The target was a DUF6634 family protein from Phyllobacteriaceae, or possibly one domain of it: GSLPEELAGVEPPILDRWAPAFGNNVFLVGLSTGHPKLIGENRLISTSELMLVSEDQTWARTLSRWYRLGREVSRTELDG

The starting binder was a nanobody of 121 residues: QVQLQESGGGLVQPGGSLRLSCAASGRIDGIYLDSWFRQAPGKEREFVATAIWSQGITFYADSVQGRFTVSRDNAKNTVYLQMNSLKPEDTAVYYCAILAHTGGEPNLDYWGQGTQVTVSS

Computed backbone of the complex, before any changes:
Amino acid sequence: GSLPEELAGVEPPILDRWAPAFGNNVFLVGLSTGHPKLIGENRLISTSELMLVSEDQTWARTLSRWYRLGREVSRTELDG
Amino acid sequence: QVQLQESGGGLVQPGGSLRLSCAASGRIDGIYLDSWFRQAPGKEREFVATAIWSQGITFYADSVQGRFTVSRDNAKNTVYLQMNSLKPEDTAVYYCAILAHTGGEPNLDYWGQGTQVTVSS
């Protein structure tokens, strides 16, 4: 789907190979590129609490910031 | 406070296998990502593999998918990287790392010193 209007003038980091993880809250793990604080390309991160994910899973909002989402990791594919 | 030490690197022919070990000298509570990175001469450090055991999540860089496997031995507090079908482009210093989830930014990172893997005929 389309990027929210709020993001039109903003370059959010890309989170590739992402997956939800479940602790006290739901958060994302994945490979970040373009993060304003966690500098680096394809940098492994975990995010703050997940707040919103677009219906087509192309973007997400955490407590801290927006992310453009790349490829989702499948748990069944990686079982083992 | 956690300290990490890699071992198991060495010289191997193309098509061969190696298993790297990452021994930890402490424990991390909560959710954490056991991970492997590598750095070839003149290149930036790049992601290789990660596992989040409590979540059943494991994923790999495209370049190693299907050839490398992460596993662990909880009794020894040790994580392994099994590297099969090795290629010259896998030549690098390999680092293990633990990224502790904090719920905020930045994460807390712990890194090993690295172990050399050289794949050449």

The site lay across several target strands and their neighboring loops. Its hydrophobic center, target Val29, Leu31 and Leu44, was covered by residues from all three binder CDRs and by framework Phe37 and Phe47. CDR2 extended toward target Arg75 and Leu78, while CDR3 met a polar edge around target His35, Ser46 and Arg65. Numbering runs sequentially along each chain and follows no antibody scheme. All structures and binding changes described here were predicted by computation, not observed in experiments.

The first mutant had isoleucine in place of Leu99, a CDR3 residue that rested against target Leu44. The binder with this edit was predicted to outbind the starting design. Ile99 kept that contact, and binder Asn107 gained a hydrogen bond to the backbone of target Ser46, so the altered branching may have helped seat the loop. This mutant became the parent sequence, meaning the best design so far and the base for further edits.

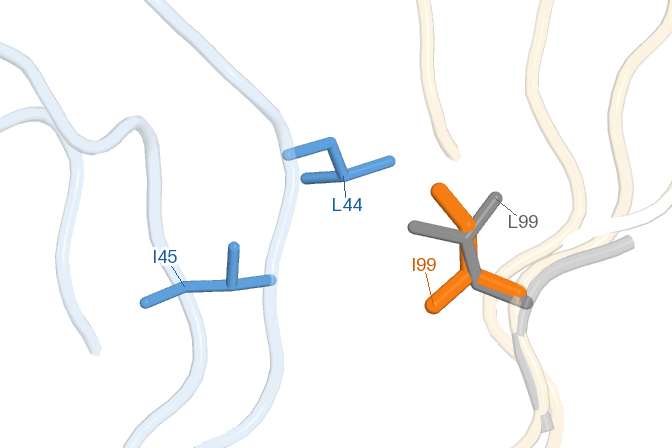
Isoleucine in place of Leu99 beside target Leu44 and Ile45, with the old side chain gray, the new one orange and target residues blue. These views use one predicted model apiece and draw its polar contacts as dashes; the text follows the consensus of the predictions, so the two can differ.

Next came leucine in place of Ile52, phenylalanine in place of Trp53 and alanine in place of Thr58, all in CDR2. Ile52 had touched target Val29 and Thr58 target Leu78, while Trp53 had no steady partner. With the parent sequence as the baseline, these edits raised predicted affinity. Phe53 and Ala58 both met target Leu78, and binder Ile57 picked up target Val29 as Leu52 left it. The smaller ring may have fitted better against the target's leucine, though no edit was tested alone. All three were carried forward.

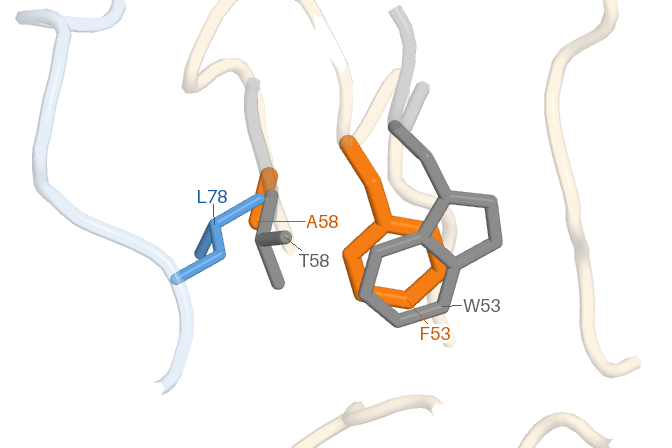
Alanine in place of Thr58 and phenylalanine in place of Trp53, with target Leu78.

Threonine in place of Leu33 was combined with aspartate in place of Gly104 and arginine in place of Asn107. In CDR1, Leu33 had covered target Val29 and Leu44. In CDR3, Gly104 had skimmed target Ser46 through Ser48, and Asn107 had hydrogen-bonded to that same Ser46. The predicted effect on affinity was detrimental. Thr33 only grazed target Leu44, and neither new charged residue found a stable partner. Lost hydrophobic cover and lost hydrogen bonds could both have contributed.

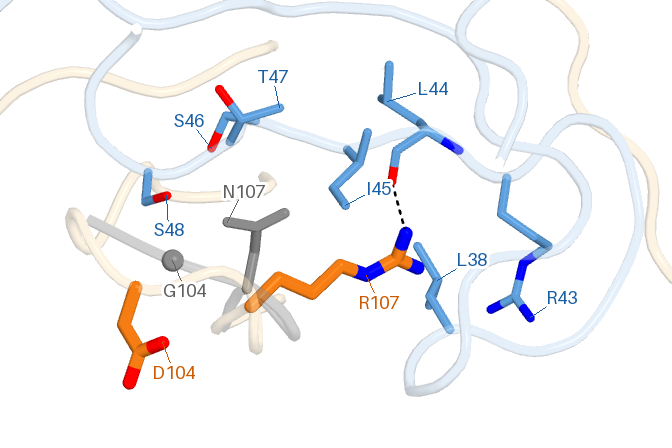
Aspartate in place of Gly104 and arginine in place of Asn107, near target Leu38 and Arg43 through Ser48.

Another mutant had phenylalanine in place of Thr50, a CDR2 residue lying against target Leu44. When this edit was introduced into the parent sequence, modelled binding was greatly weakened. Phe50 reached target Val29 and Leu44, but binder Phe37 and Phe47 both lost that leucine. The bulky ring probably crowded a spot that the framework already covered.

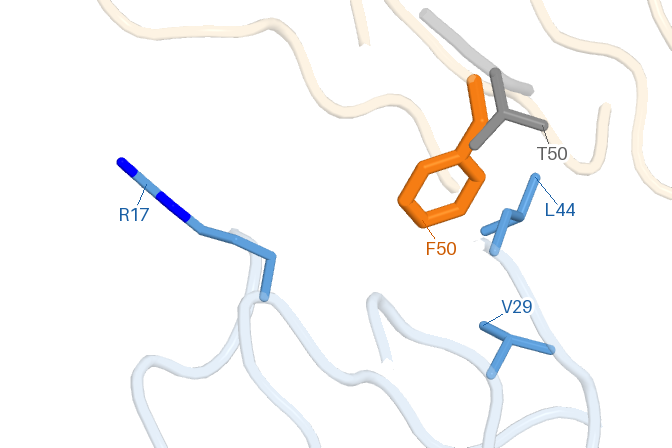
Phenylalanine in place of Thr50, with target Arg17, Val29 and Leu44.

CDR2 then received glutamate in place of Leu52, threonine in place of Gly56 and lysine in place of Phe59. Leu52 had brushed target Ala21 and Leu78, Gly56 had shared a backbone hydrogen bond with target Thr76, and Phe59 had spanned target Arg17, Gly30, Leu31, Leu44 and Val73. This binder was predicted to underperform the parent sequence by a wide margin. It could not be placed reliably on the target, leaving no new contacts to read. A positive charge between target Arg17 and hydrophobic residues was one plausible cause.

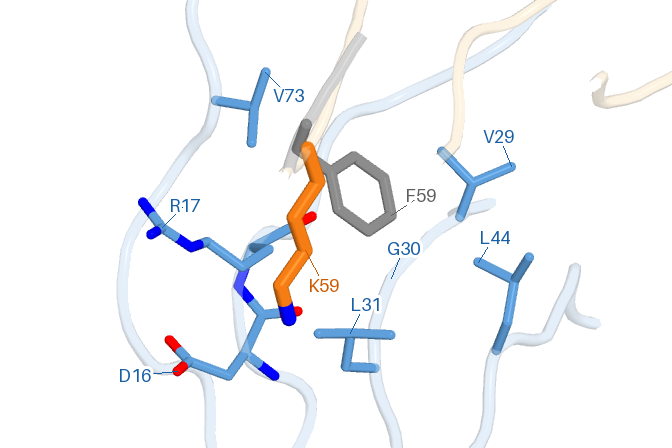
Lysine in place of Phe59, overlaid on the parent's pose near target Arg17, Leu31, Leu44 and Val73.

Leucine in place of Phe59 came with valine in place of Ala100 and glutamate in place of Asp109. Phe59 had lain over the target's central strands, whereas in CDR3 Ala100 had only brushed target Ser46 and Asp109 had no lasting contact. Relative to the parent sequence, the edits raised computed affinity. Leu59 retained target Arg17, Gly30 and Leu31, and the two CDR3 positions stayed peripheral. Binder Phe53 gained target Asp79 and Gly80, and binder Gln65 hydrogen-bonded to target Arg17. A small resettling of the interface may explain the gain, which belonged to the set as a whole. All three edits entered the parent sequence.

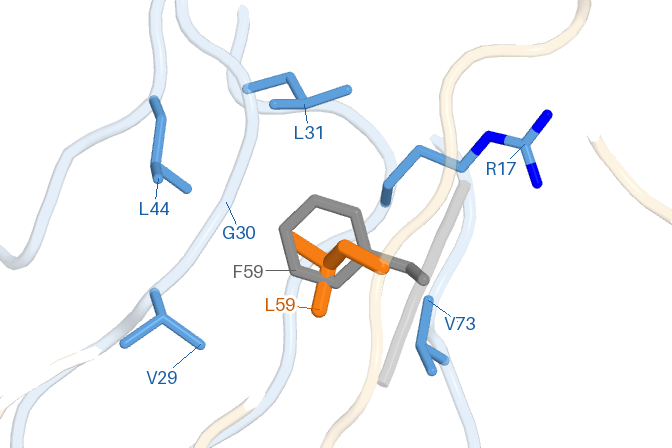
Leucine in place of Phe59 among target Arg17, Val29, Gly30, Leu31, Leu44 and Val73.

Tyrosine in place of Gln55 was tried alone. This CDR2 glutamine had lain against target Ala21 and Phe22, hydrogen-bonding to the latter's backbone and, through its own backbone, to target Arg75. The expected effect on affinity was strongly detrimental. Tyr55 spread onto target Gly23 and Phe27, but those hydrogen bonds vanished, as did the one between binder Gly56 and target Thr76. Extra surface apparently could not replace well-aligned polar bonds.

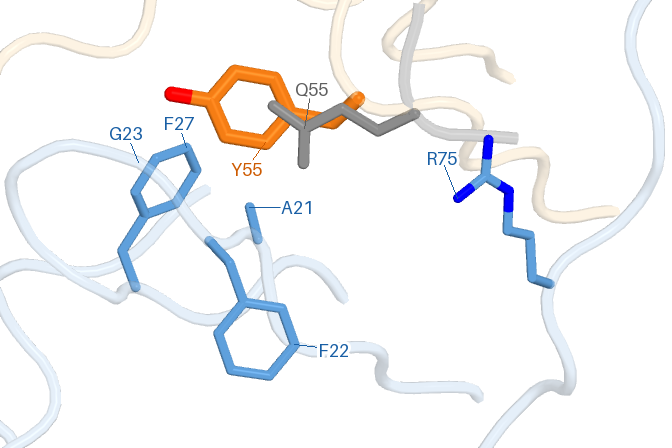
Tyrosine in place of Gln55, with target Ala21, Phe22, Gly23, Phe27 and Arg75.

The next mutant carried glutamine in place of Leu59, tyrosine in place of Gly104 and valine in place of Glu105. Leu59 had touched target Arg17, Gly30 and Leu31, and Gly104 had skimmed the target's Ser46 loop. Glu105, in CDR3, had formed a salt bridge with target Arg65 and hydrogen bonds to target His35, Tyr67 and the backbone of Ser48. When these edits were introduced, predicted binding was weakened. Gln59 bonded to the backbone of target Arg17 but left Leu31, and Tyr104 added little. Val105 touched target His35, Leu38 and Ile45, probably a poor exchange for the carboxylate's network.

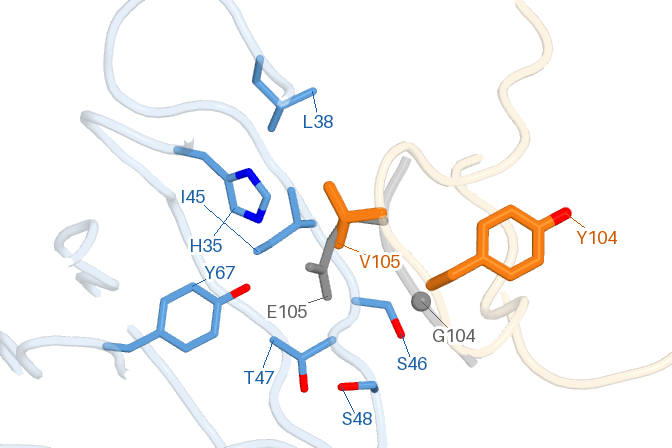
Valine in place of Glu105 and tyrosine in place of Gly104, near target His35, Leu38, Ile45, Ser46 and Tyr67.

Threonine in place of Ile57 was joined by lysine in place of Leu59 and alanine in place of Ile99. Ile57 had contacted target Ala19, Ala21, Val29 and Arg75, Leu59 had adjoined target Arg17 and Leu31, and Ile99 by now only grazed target Leu44. The resulting binder was predicted to fall far short of the parent sequence. No dependable bound arrangement emerged. This echoed the earlier mutant with Lys59, although reduced hydrophobic bulk at the other two positions could also have mattered.

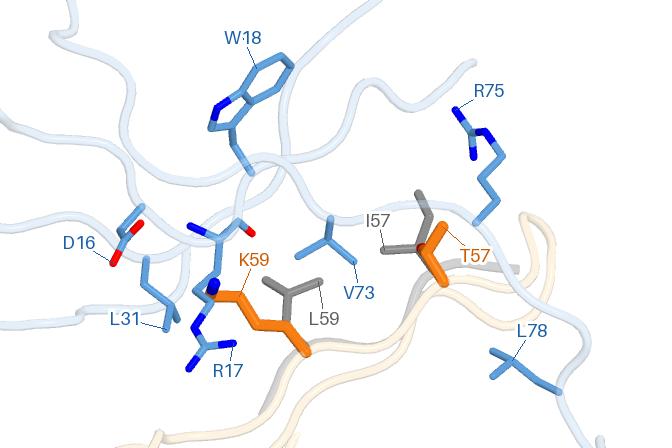
Lysine in place of Leu59 and threonine in place of Ile57, overlaid on the parent's pose near target Arg17, Leu31, Val73 and Arg75.

Valine in place of Ile57, isoleucine in place of Glu105 and threonine in place of Asn107 followed. The old residues had engaged, respectively, the target's patch around Ala19 and Val29, its His35 and Arg65 edge, and its Ser46. Against the parent baseline, the edits lowered predicted affinity. Val57 kept only target Ala19, Ile105 made only nonpolar contacts, and Thr107 had no regular partner. Each position gave something up, so the cost may have been shared.

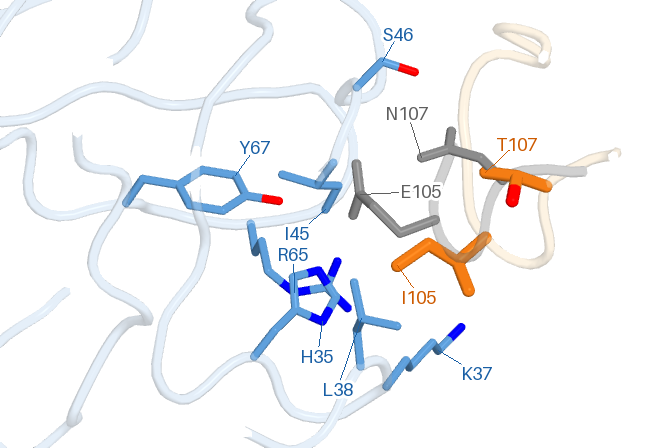
Isoleucine in place of Glu105 and threonine in place of Asn107, with target His35, Leu38, Ile45, Ser46 and Arg65.

A further mutant had arginine in place of Ser35, methionine in place of Phe53 and isoleucine in place of Gly56. Ser35, in CDR1, had lightly touched target Leu44, Phe53 had lain along target Leu78 through Gly80, and Gly56 had bonded to the backbone of target Thr76. The computed effect on affinity was severely detrimental. The complex was too uncertain for contacts to explain why, though a large charged residue beside the hydrophobic center was a reasonable suspect.

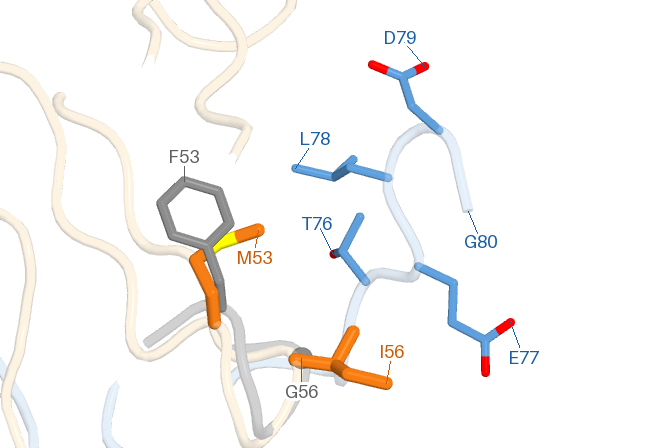
Isoleucine in place of Gly56 and methionine in place of Phe53, with target Thr76 through Gly80.

Serine in place of Gly56, leucine in place of Ile57 and methionine in place of Leu59 changed the CDR2 stretch that had contacted target Thr76, Ala19 and Arg17, among others. When they were introduced into the parent sequence, predicted binding was left essentially unchanged. Ser56 preserved the backbone bond, Leu57 met target Ala19 and Val73, and Met59 met target Arg17, Val29, Gly30 and Val73. Hydrophobic residues of similar size seemed able to divide this surface in more than one way. The parent sequence was retained.

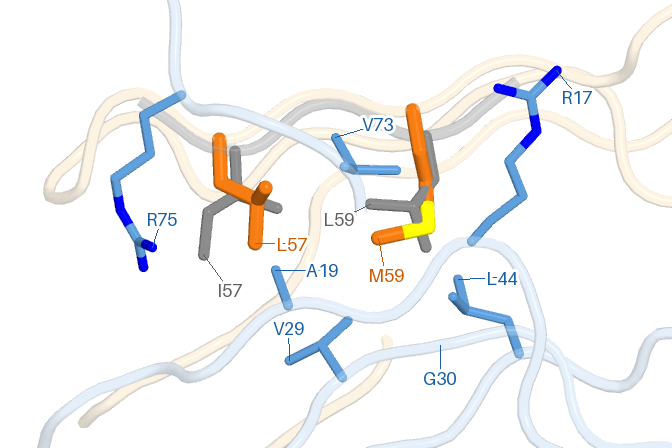
Leucine in place of Ile57 and methionine in place of Leu59, near target Arg17, Ala19, Val29, Gly30 and Val73.

CDR3 next received glutamine in place of Ile99, asparagine in place of Pro106 and serine in place of Asn107. Ile99 had brushed target Leu44 and Pro106 target Lys37 and Leu38, while Asn107 had bonded to both the side chain and backbone of target Ser46. This binder was predicted to underperform the parent sequence. Gln99 lay against target Leu44, which binder Phe37 lost, and Asn106 stayed marginal. Ser107 kept the side-chain bond but missed the backbone, perhaps because it was too short. A polar amide at the hydrophobic center may have added to the cost.

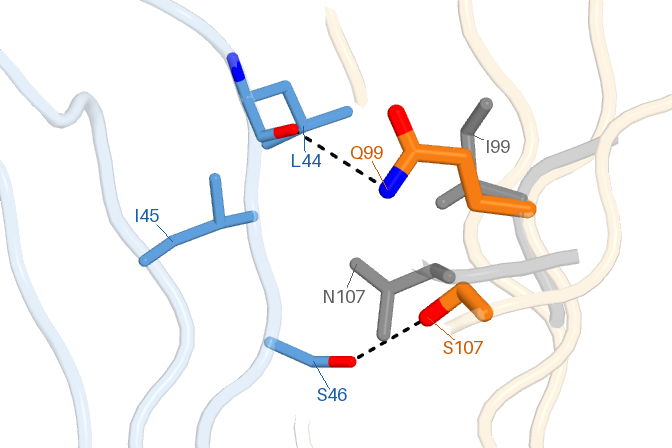
Serine in place of Asn107 and glutamine in place of Ile99, with target Leu44, Ile45 and Ser46.

Isoleucine in place of Thr50 was tested with tyrosine in place of both Leu59 and Glu105. The old side chains had met target Leu44, the target's Arg17 and Leu31 patch, and its polar edge, respectively. Compared with the parent sequence, the edits sharply lowered modelled affinity. Tyr59 and Tyr105 bonded to the target backbone at Arg17 and Lys37, but the salt bridge to target Arg65 was gone. Ile50 touched target Leu31 and Leu44 while binder Phe37 and Phe47 lost the latter, just as with Phe50, again suggesting crowding.

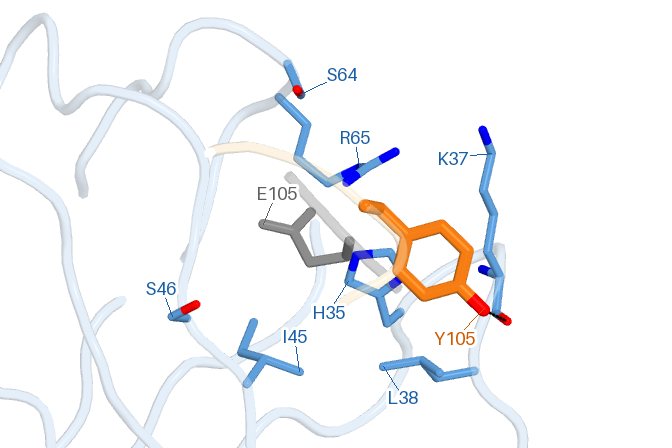
Tyrosine in place of Glu105, near target His35, Lys37, Leu38 and Arg65.

Proline in place of Leu33 came with isoleucine in place of Leu52 and lysine in place of Glu105. Leu33 had covered target Val29 and Leu44, Leu52 had made only glancing contacts, and Glu105 had paired with target Arg65. The predicted effect on affinity was highly detrimental. Ile52 regained target Val29, but neither Pro33 nor Lys105 held on to the target. Lysine was probably repelled by the target's arginine, and proline may have distorted CDR1, where Ile31 also lost target Phe27.

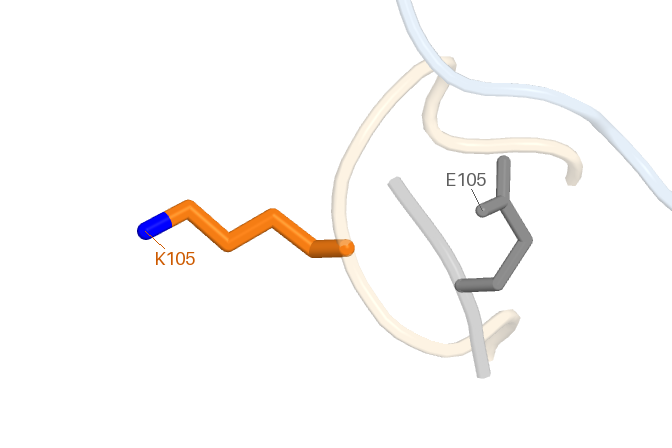
Lysine in place of Glu105, with the parent binder overlaid on the mutant's pose.

Another combination was valine in place of Ile31, glutamate in place of Leu52 and serine in place of Asn107. Ile31 had leaned on target Phe27, Leu52 had grazed target Ala21 and Leu78, and Asn107 had held target Ser46. Once these edits were introduced, computed binding was weakened. Val31 kept its partner, Glu52 found no counter-charge, and Ser107 again lacked the backbone bond. Binder Glu105 also lost its hydrogen bond to target His35, so a looser CDR3 may have been partly responsible.

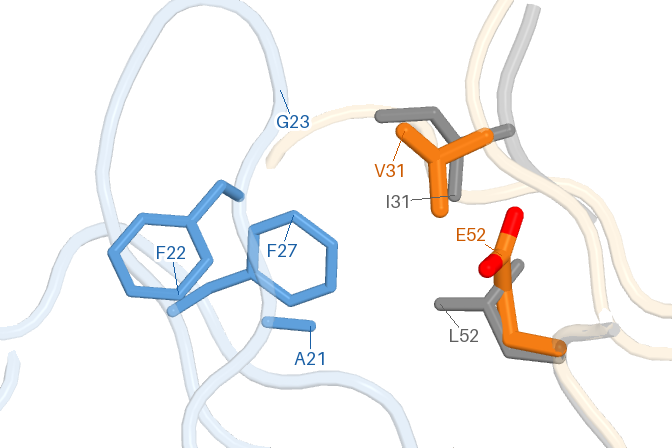
Valine in place of Ile31 and glutamate in place of Leu52, with target Ala21, Phe22, Gly23 and Phe27.

Lysine in place of Gly56 altered only the residue whose backbone had bonded to that of target Thr76. The binder with this edit was predicted to match the parent sequence, which stayed in place. Lys56 kept the bond and added a salt bridge to target Glu77, perhaps too exposed to water to be worth much. Serine had also been tolerated here, whereas threonine and isoleucine appeared in mutants that fared very badly. Branching next to the backbone might therefore be unwelcome, but accompanying edits left that unproven.

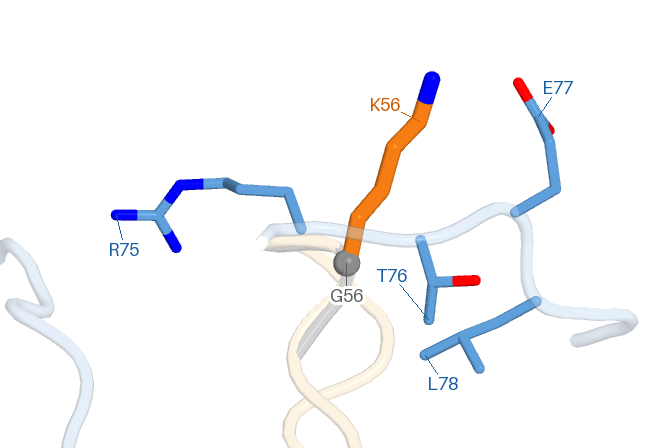
Lysine in place of Gly56, beside target Arg75, Thr76, Glu77 and Leu78.

Phenylalanine in place of Leu33 was combined with valine in place of Gln55 and glycine in place of Ile99. Leu33 had covered target Val29 and Leu44, Gln55 had bonded to target Phe22 and Arg75, and Ile99 had skimmed target Leu44. With the parent sequence as the baseline, predicted affinity fell steeply. Phe33 left target Val29 and lay along target Leu44 through Ser46, Val55 made no hydrogen bonds, and Gly99 had no stable contact. As with Tyr55, CDR2 lost its hold on target Thr76, Asp79 and Gly80, suggesting that Gln55 helped position that loop.

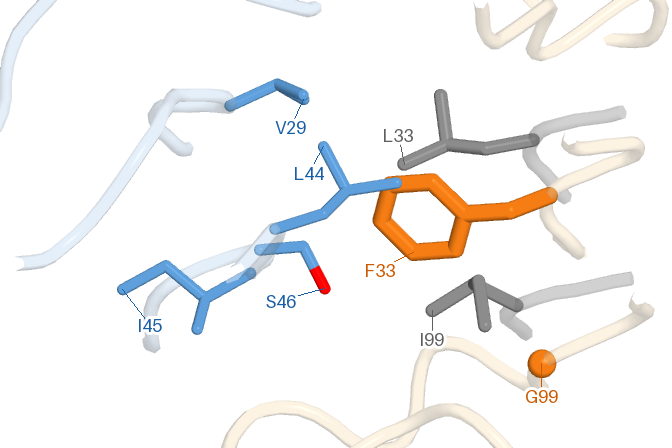
Phenylalanine in place of Leu33 and glycine in place of Ile99, with target Val29, Leu44, Ile45 and Ser46.

The best design overall was the sixth mutant, which had accumulated Leu52, Phe53, Ala58, Leu59, Ile99, Val100 and Glu109. It was predicted to bind far better than the starting nanobody, and its interface was modelled with confidence.

Its sequence was: QVQLQESGGGLVQPGGSLRLSCAASGRIDGIYLDSWFRQAPGKEREFVATALFSQGIALYADSVQGRFTVSRDNAKNTVYLQMNSLKPEDTAVYYCAIIVHTGGEPNLEYWGQGTQVTVSS

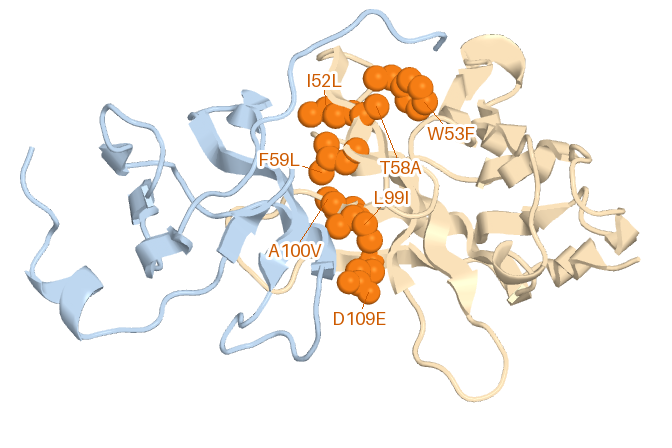
The whole final complex, with the target pale blue, the binder pale orange and side chains that differ from the start as orange spheres.

The predictions favored a binder that covered target Val29, Leu31 and Leu44 with closely fitting, mostly hydrophobic side chains: Leu33, framework Phe37 and Phe47, a small Thr50, and medium-sized nonpolar residues at 57 and 59. Around that center, the best model had binder Ile31 and His101 on target Phe27, binder Phe53 along target Leu78 through Gly80, and binder Asp62 paired with target Arg17 and Arg71. The favored polar anchors were Gln55 for the backbone of target Phe22, Glu105 for target His35, Arg65 and Tyr67, and Asn107 for target Ser46. Binder position 56 accepted glycine, serine or lysine, each keeping the backbone bond to target Thr76.

Single edits argued most directly against phenylalanine at binder position 50 and tyrosine at 55. With less certainty, because the edits came in groups, the predictions also disfavored polar or charged residues at 59, a negative charge at 52, smaller residues at 57, and the tested replacements of Leu33, Glu105 and Asn107.